Researcher: The target is a DUF4160 domain-containing protein from Burkholderiales: MKPKIAWVILNMPAVLPPFRAWRIVIYPNDHRPPHVHVLGVEEHARFELLCDLARVKLYSQKGFTLQQLRQLAAYLTRHIGQLCQQWENIHG

The starting antibody Fv, numbered sequentially along each chain, is: VH: EVQLVESGGGLVQPGGSLRLSCAASGFTFRRNDIHWVRQAPGKGLEWVASIDTYDGRTYYADSVKGRFTISADTSKNTAYLQMNSLRAEDTAVYYCARSSFILTPDDEDDRPYWGQGTLVTVSS VL: DIQMTQSPSSLSASVGDRVTITCRASQDIDDYLAWYQQKPGKAPKLLIYSASNLASGVPSRFSGSRSGTDFTLTISSLQPEDFATYYCQQMFLTNGRLTFGQGTKVEIK

Structure prediction before any mutation:
């Protein structure tokens, strides 16, 4: 029997358009504080959402250059309100 | 302007305790990490502890784990280093420093800044 | 843990000399490296951040560069106020740890 579940782990979590080749996702099983994941082929970063300060903060990363992280932070910050709302929709 | 002012240093006997304070101003405290870095007389810089002022995560050098506790009071823009079970090798000038993980330019300077230090002497 | 190996531990130079100090990271840290200057009795002063960017108010005779895991601080023409101890520091906050090189003391010849 084919599963008819609208939610499979592979298709859930994108919350913004990709930034270049990197996907921006919120996992449904993550814990506070609010954060997003940025995923590439070999790259991963976590950015904490400082929603009351309207900023993102680098929490951890692997595989990104500093310039790439600055560009990602700028992109996420421009969309901080949407990200914070999507976090609350998923985890609130 | 950014300022970090350390206080609480002094002379203490081995096994004693001391609490250092780092009073911060001129920047948004909750957007920054606070670090304690020490320098023994004639020696280099040694990282001691760090705190993320937003979510309260703390990190310690192996040499101080279990003896030192870093904390912050965001209502007072102040970080603390509680030092227990002090040893002669803990004798140093203790600096506090701040760094920012906010990578985008904005209306705040995101560069590291250091205080002027406070001397801790552990001696009989 | 990232280890920073700084060389030389000391050097003697005259005013006007070109001075080069190196720092090697034990693993790839990209451009996440800062250089500090420290004079006796004073706190460290930031010179270079992100491997090659001059901090505000730092004279243009200071420069930083990177080749892989090797980082270089260069003073193109040493001035009397540049006699000090210099430290490299990895800027990347993996597990919150800060790591410093052991320092290079620049002394008057």
């Amino acid at each position: 029997m084919k599963p008819k579940i609208a939610w499979v782990i592979l298709n859930m979590p994108a919350v913004l358009p990709p930034f270049r080749a990197w996907r921006i996702v919120i996992y449904p099983n993550d814990h506070r504080p609010p954060h997003v994941h940025v995923l590439g082929v070999e790259e991963h970063a976590r950015f904490e959402l400082l929603c009351d300060l309207a900023r993102v903060k680098l929490y951890s990363q692997k595989g990104f250059t500093l310039q790439q992280l600055r560009q990602l932070a700028a992109y996420l910050t421009r969309h901080i309100g949407q990200l914070c709302q999507q976090w609350e929709n998923i985890h609130g | 302007e950014v300022q970090l002012v350390e206080s609480g240093g002094g002379l203490v006997q081995p096994g004693g305790s001391l609490r250092l304070s780092c009073a911060a101003s001129g920047f948004t405290f909750r957007r920054n990490d606070i670090h304690w870095v020490r320098q023994a007389p004639g020696k280099g810089l040694e990282w001691v502890a760090s705190i993320d002022t937003y979510d309260g995560r703390t990190y310690y050098a192996d040499s101080v784990k279990g003896r030192f506790t870093i904390s912050a009071d965001t209502s007072k823009n102040t970080a603390y280093l509680q030092m227990n079970s002090l040893r002669a090798e803990d004798t140093a000038v203790y600096y506090c420093a701040r760094s920012s993980f906010i990578l985008t330019p904005d209306d705040e300077d995101d560069r590291p800044y250091w205080g002027q230090g406070t001397l801790v002497t552990v001696s009989s | 843990d990232i280890q920073m190996t700084q060389s030389p531990s000391s050097l003697s130079a005259s005013v006007g000399d070109r001075v080069t100090i190196t720092c090697r990271a034990s693993q790839d840290i990209d451009d996440y490296l800062a250089w500090y200057q420290q004079k006796p009795g004073k706190a460290p002063k930031l010179l270079i951040y992100s491997a090659s960017n001059l901090a505000s108010g730092v004279p243009s005779r200071f420069s930083g560069s990177r080749s892989g895991t090797d980082f270089t601080l260069t003073i193109s023409s040493l001035q009397p106020e540049d006699f000090a101890t210099y430290y490299c520091q990895q800027m990347f906050l993996t597990n919150g740890r800060l790591t410093f090189g052991q320092g290079t003391k620049v002394e008057i010849k």

Modeller: Every complex here is modelled, so the binding outcomes are predictions, not measurements.

Researcher: What does heavy P105→L do in CDR-H3?

Modeller: Predicted binding is essentially unchanged, so the baseline stays. Neither side chain holds on to the target.

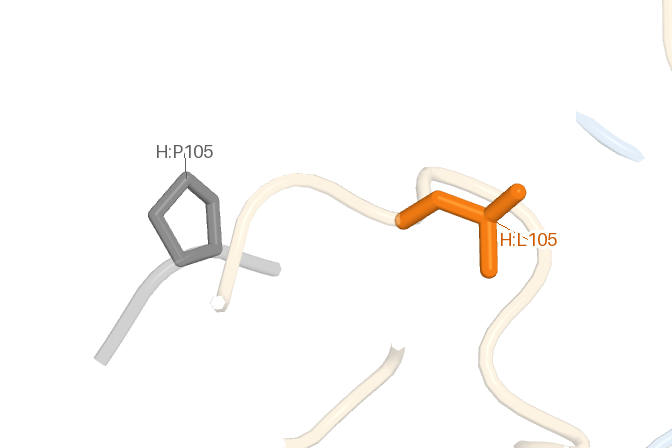
Heavy P105→L, with old side chains gray, new ones orange and target residues blue, though none is near enough to appear here. In every panel, a dashed line is a polar contact in that particular model; a bond that most other predictions lack is treated as absent in the text.

Researcher: What about heavy R31→S, D33→T, Y54→V and D106→G?

Modeller: This candidate underperforms in silico. It has no reliable placement, so its contacts are unknown. It gives up salt bridges from heavy D33 and D106 to target K57 and R55, and the heavy Y54 ring against target L50 and L53. Those losses may outweigh relieving repulsion between heavy R31 and target R55.

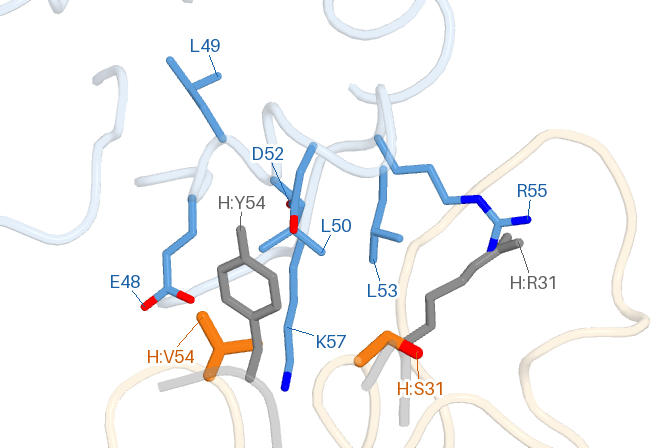
Heavy Y54→V and R31→S near target L50, D52, L53 and R55.

Researcher: And heavy I102→F with light Y32→W?

Modeller: Predicted affinity rises, making this the baseline. In CDR-H3, isoleucine rested only on target R55, while phenylalanine also covers L50 and V56. In CDR-L1, tryptophan merely grazes target L66, where tyrosine sat snugly. The broader hydrophobic contact of heavy F102 is the likelier contributor, though neither edit appears alone.

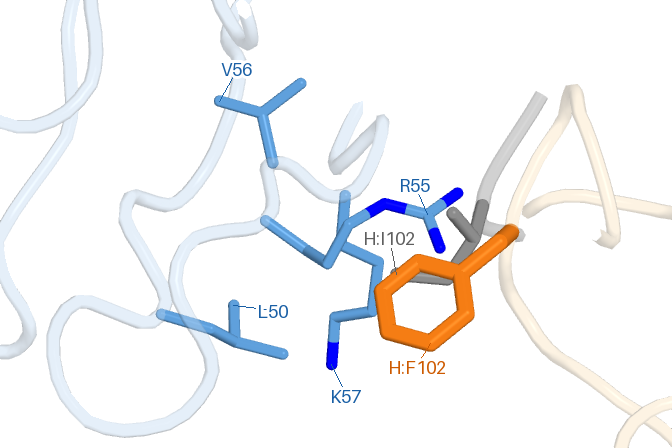
Heavy I102→F beside target L50, R55 and V56.

Researcher: How do heavy Y54→R, D55→G, L103→V and D106→E fare?

Modeller: Predicted binding is much weaker than the baseline's. In CDR-H2, arginine forms a salt bridge with target D52 but loses L53, and glycine gives up a bridge to target K57. In CDR-H3, the shorter valine no longer reaches target A73, and glutamate only brushes R55. The new charge pair seems poor compensation.

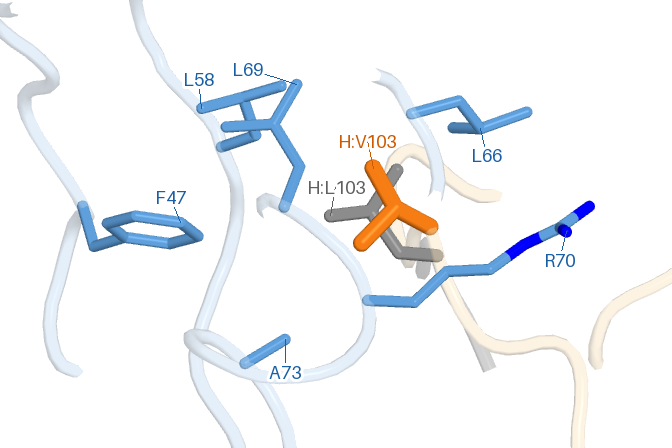
Heavy L103→V among target L58, L69, R70 and A73.

Researcher: Next are heavy T53→G and F101→I, with light T94→V and N95→S.

Modeller: The predicted effect is positive, and all four carry forward. Light V94 in CDR-L3 meets target L58 as threonine did, but without a hydroxyl, which may suit that greasy neighbor. Heavy I101 keeps target K57 but loses L50, and heavy L103 gains a backbone hydrogen bond to target R70. Heavy 53 and light 95 make no lasting contact. No single edit can claim the gain.

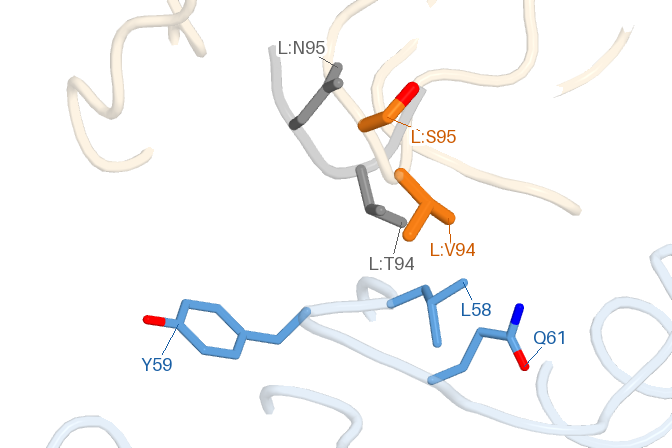
Light T94→V and N95→S near target L58, Y59 and Q61.

Researcher: Then heavy R57→D and D106→N, with light M91→A and F92→Y?

Modeller: It is predicted to bind worse than the baseline. Heavy R57 in CDR-H2 lay against target Y59 and hydrogen-bonded to its backbone, and aspartate does neither. Neutral heavy N106 loses the salt bridge to target R55. Light A91 stays clear of the target, and light Y92 reaches target L66, apparently too little to compensate.

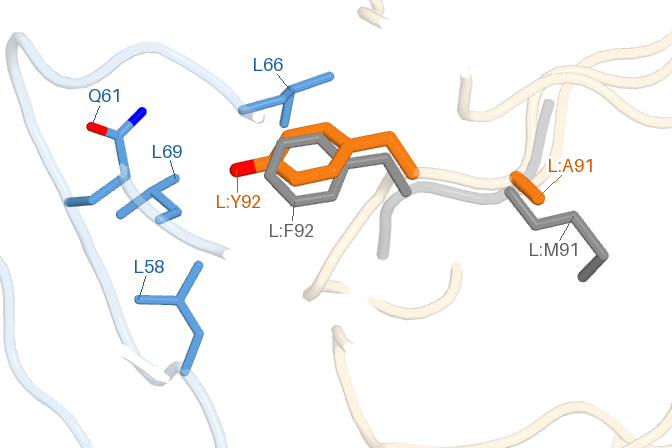
Light F92→Y and M91→A near target L58, L66 and L69.

Researcher: Consider heavy L103→M and D106→V, with light D28→A and D30→L.

Modeller: Predicted affinity falls, and the baseline holds. Methionine reaches target L66 but loses A73 and the backbone bond to R70, while valine cannot pair with target R55. Light L30 settles on target T65, and light 28 makes no contact. Added hydrophobic surface may not repay the lost polar bonds.

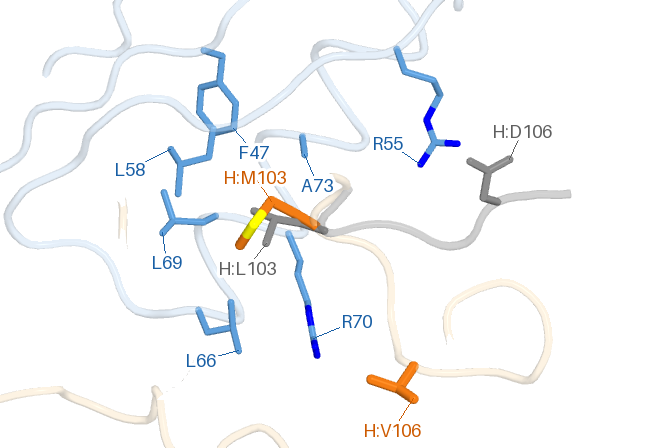
Heavy L103→M and D106→V near target R55, L58, L69 and R70.

Researcher: What does heavy P105→L do on this baseline?

Modeller: The predicted effect is negative, so it is dropped. Here proline's backbone hydrogen-bonds to target R55. Leucine loses that bond and finds no partner, and heavy Y54 loses its bond to target D52.

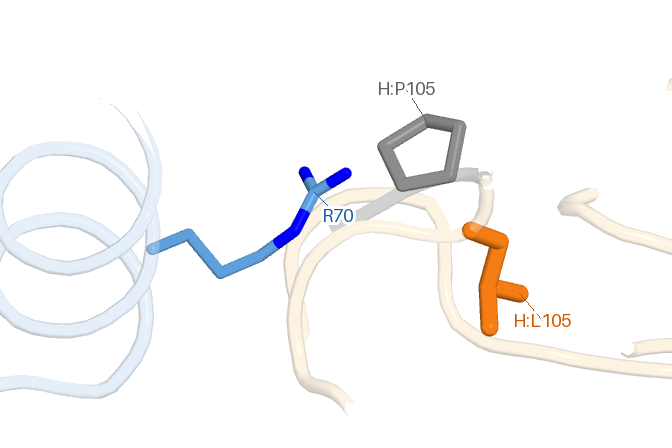
Heavy P105→L near target R70.

Researcher: And heavy Y54→Q and R57→T, with light D31→Q and F92→M?

Modeller: It underperforms badly in silico and is set aside. Its placement is too uncertain to read. Neither light residue had a steady contact, so I suspect the loss of the heavy tyrosine and arginine, which gripped target L50, L53 and Y59.

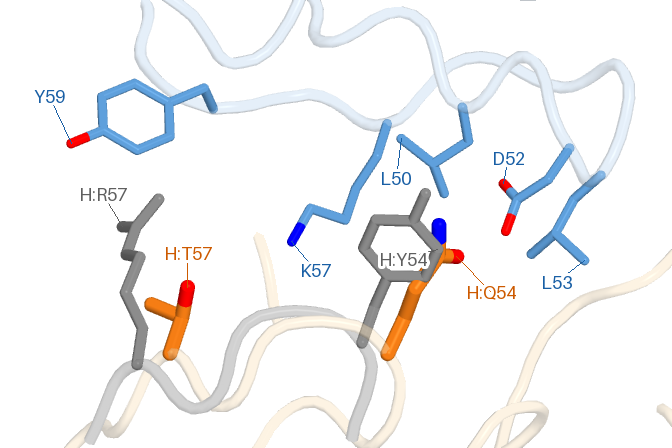
Heavy Y54→Q and R57→T laid onto the baseline pose, near target L50, D52, L53 and Y59.

Researcher: What about heavy D107→P alone?

Modeller: Predicted binding is weaker, leaving the baseline in place. Aspartate had no partner, and proline rests on target R70. However, CDR-H3 rearranges its bonds, and heavy T104 lets go of target R55. That may cost more than the new salt bridges from heavy R57 and D110 return.

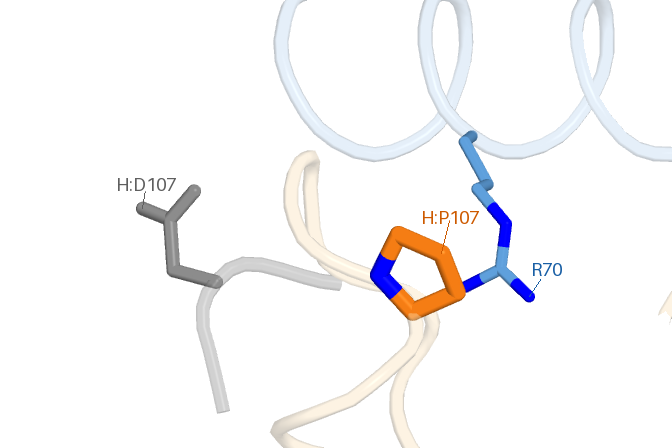
Heavy D107→P beside target R70.

Researcher: Now heavy D33→S, P105→L and P112→I together?

Modeller: This candidate outperforms in silico and becomes the baseline. Leucine now lies along the target helix at R70, Q71 and A74, in place of proline's backbone bond to R55. Heavy D107 and D110 form salt bridges with target R70, as does heavy R57 with target E48. Heavy 33 and 112 touch nothing steadily, but since leucine alone never helped, they may let the loop reposition.

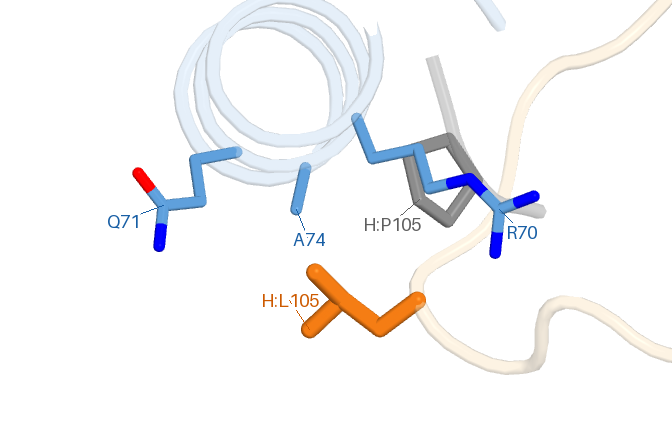
Heavy P105→L against target R70, Q71 and A74.

Researcher: How about heavy R57→M and L103→Q?

Modeller: Predicted affinity falls sharply, so neither is kept. Both lose their contacts and the antibody shifts. Methionine cannot pair with target E48, and polar glutamine is probably a poor match for target L58 and L69.

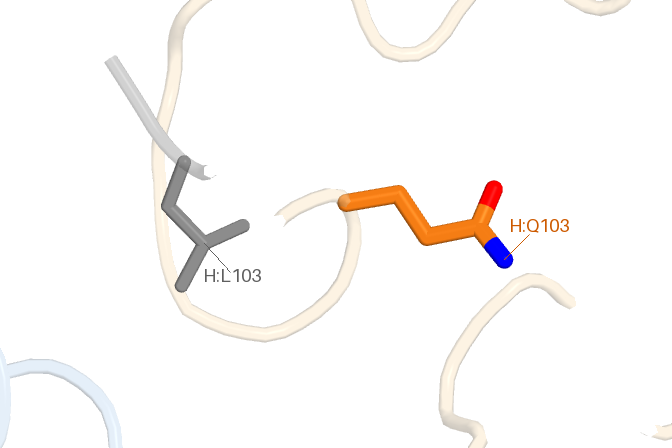
Heavy L103→Q, with no target residue near enough to draw.

Researcher: And heavy R57→K, T104→I and D106→P, with light D30→N?

Modeller: It is predicted to bind worse than the baseline. Lysine keeps the charge, yet loses target E48 and only skims Y59, suggesting that arginine's reach and flat tip matter. Heavy I104 gains a backbone bond to target R70, but heavy L105 and D107 slip off it, and heavy P106 touches nothing. Light N30 bonds to the target backbone at F64 instead of L66.

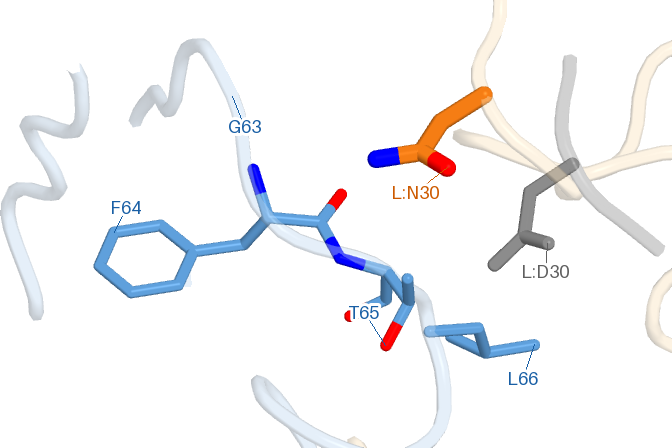
Light D30→N near target F64, T65 and L66.

Researcher: What follows from heavy Y54→S and D106→Q?

Modeller: The predicted effect is negative, and the baseline remains. Serine hydrogen-bonds to target K57 but abandons L50, D52 and L53. Heavy D106 only grazed target R70, and glutamine has no contact, so the missing ring is the likelier cause.

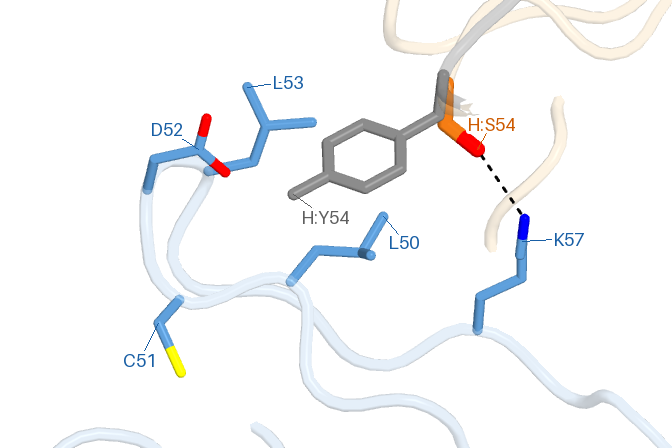
Heavy Y54→S near target L50, D52, L53 and K57.

Researcher: What does heavy D107→P do on the present baseline?

Modeller: Predicted binding is stronger, and the edit is kept. Proline surrenders a salt bridge to target R70 but still leans on it, and heavy T104 gains a backbone bond there. The bonds to target R55 that this edit broke earlier are already gone, so stiffening the loop may now cost less.

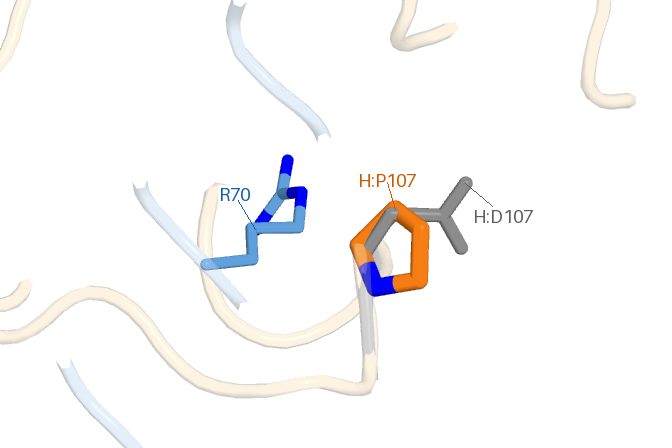
Heavy D107→P against target R70.

Researcher: Which design is best overall?

Modeller: That last candidate, predicted to bind far better than the start. It carries heavy D33→S, T53→G, F101→I, I102→F, P105→L, D107→P and P112→I, plus light Y32→W, T94→V and N95→S: VH: EVQLVESGGGLVQPGGSLRLSCAASGFTFRRNSIHWVRQAPGKGLEWVASIDGYDGRTYYADSVKGRFTISADTSKNTAYLQMNSLRAEDTAVYYCARSSIFLTLDPEDDRIYWGQGTLVTVSS VL: DIQMTQSPSSLSASVGDRVTITCRASQDIDDWLAWYQQKPGKAPKLLIYSASNLASGVPSRFSGSRSGTDFTLTISSLQPEDFATYYCQQMFLVSGRLTFGQGTKVEIK

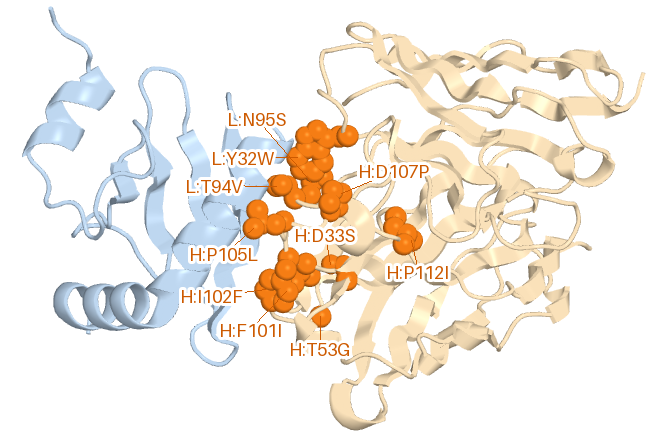
The final complex, target pale blue and binder pale orange, with changed side chains as orange spheres.

Researcher: What does this target want from a binder?

Modeller: The predictions favor a hydrophobic CDR-H3: an aromatic at heavy 102 over target L50, R55 and V56, leucine at heavy 103 against target L58 and L69, and leucine at heavy 105 along the helix. Light W32 and V94 cover target L66 and L58. In CDR-H2, they favor tyrosine at heavy 54 for target L50, D52 and L53, and arginine at heavy 57 for target E48 and Y59. Around these, heavy D52 and D55 pair with target K57, heavy D110 with target R70, and heavy R30 with target D52.

They disfavor replacing heavy Y54, R57, L103 or D106, even conservatively, though those edits always come with others. Heavy L105 and P107 help only in some candidates, so avoid assuming they transfer to a different loop context.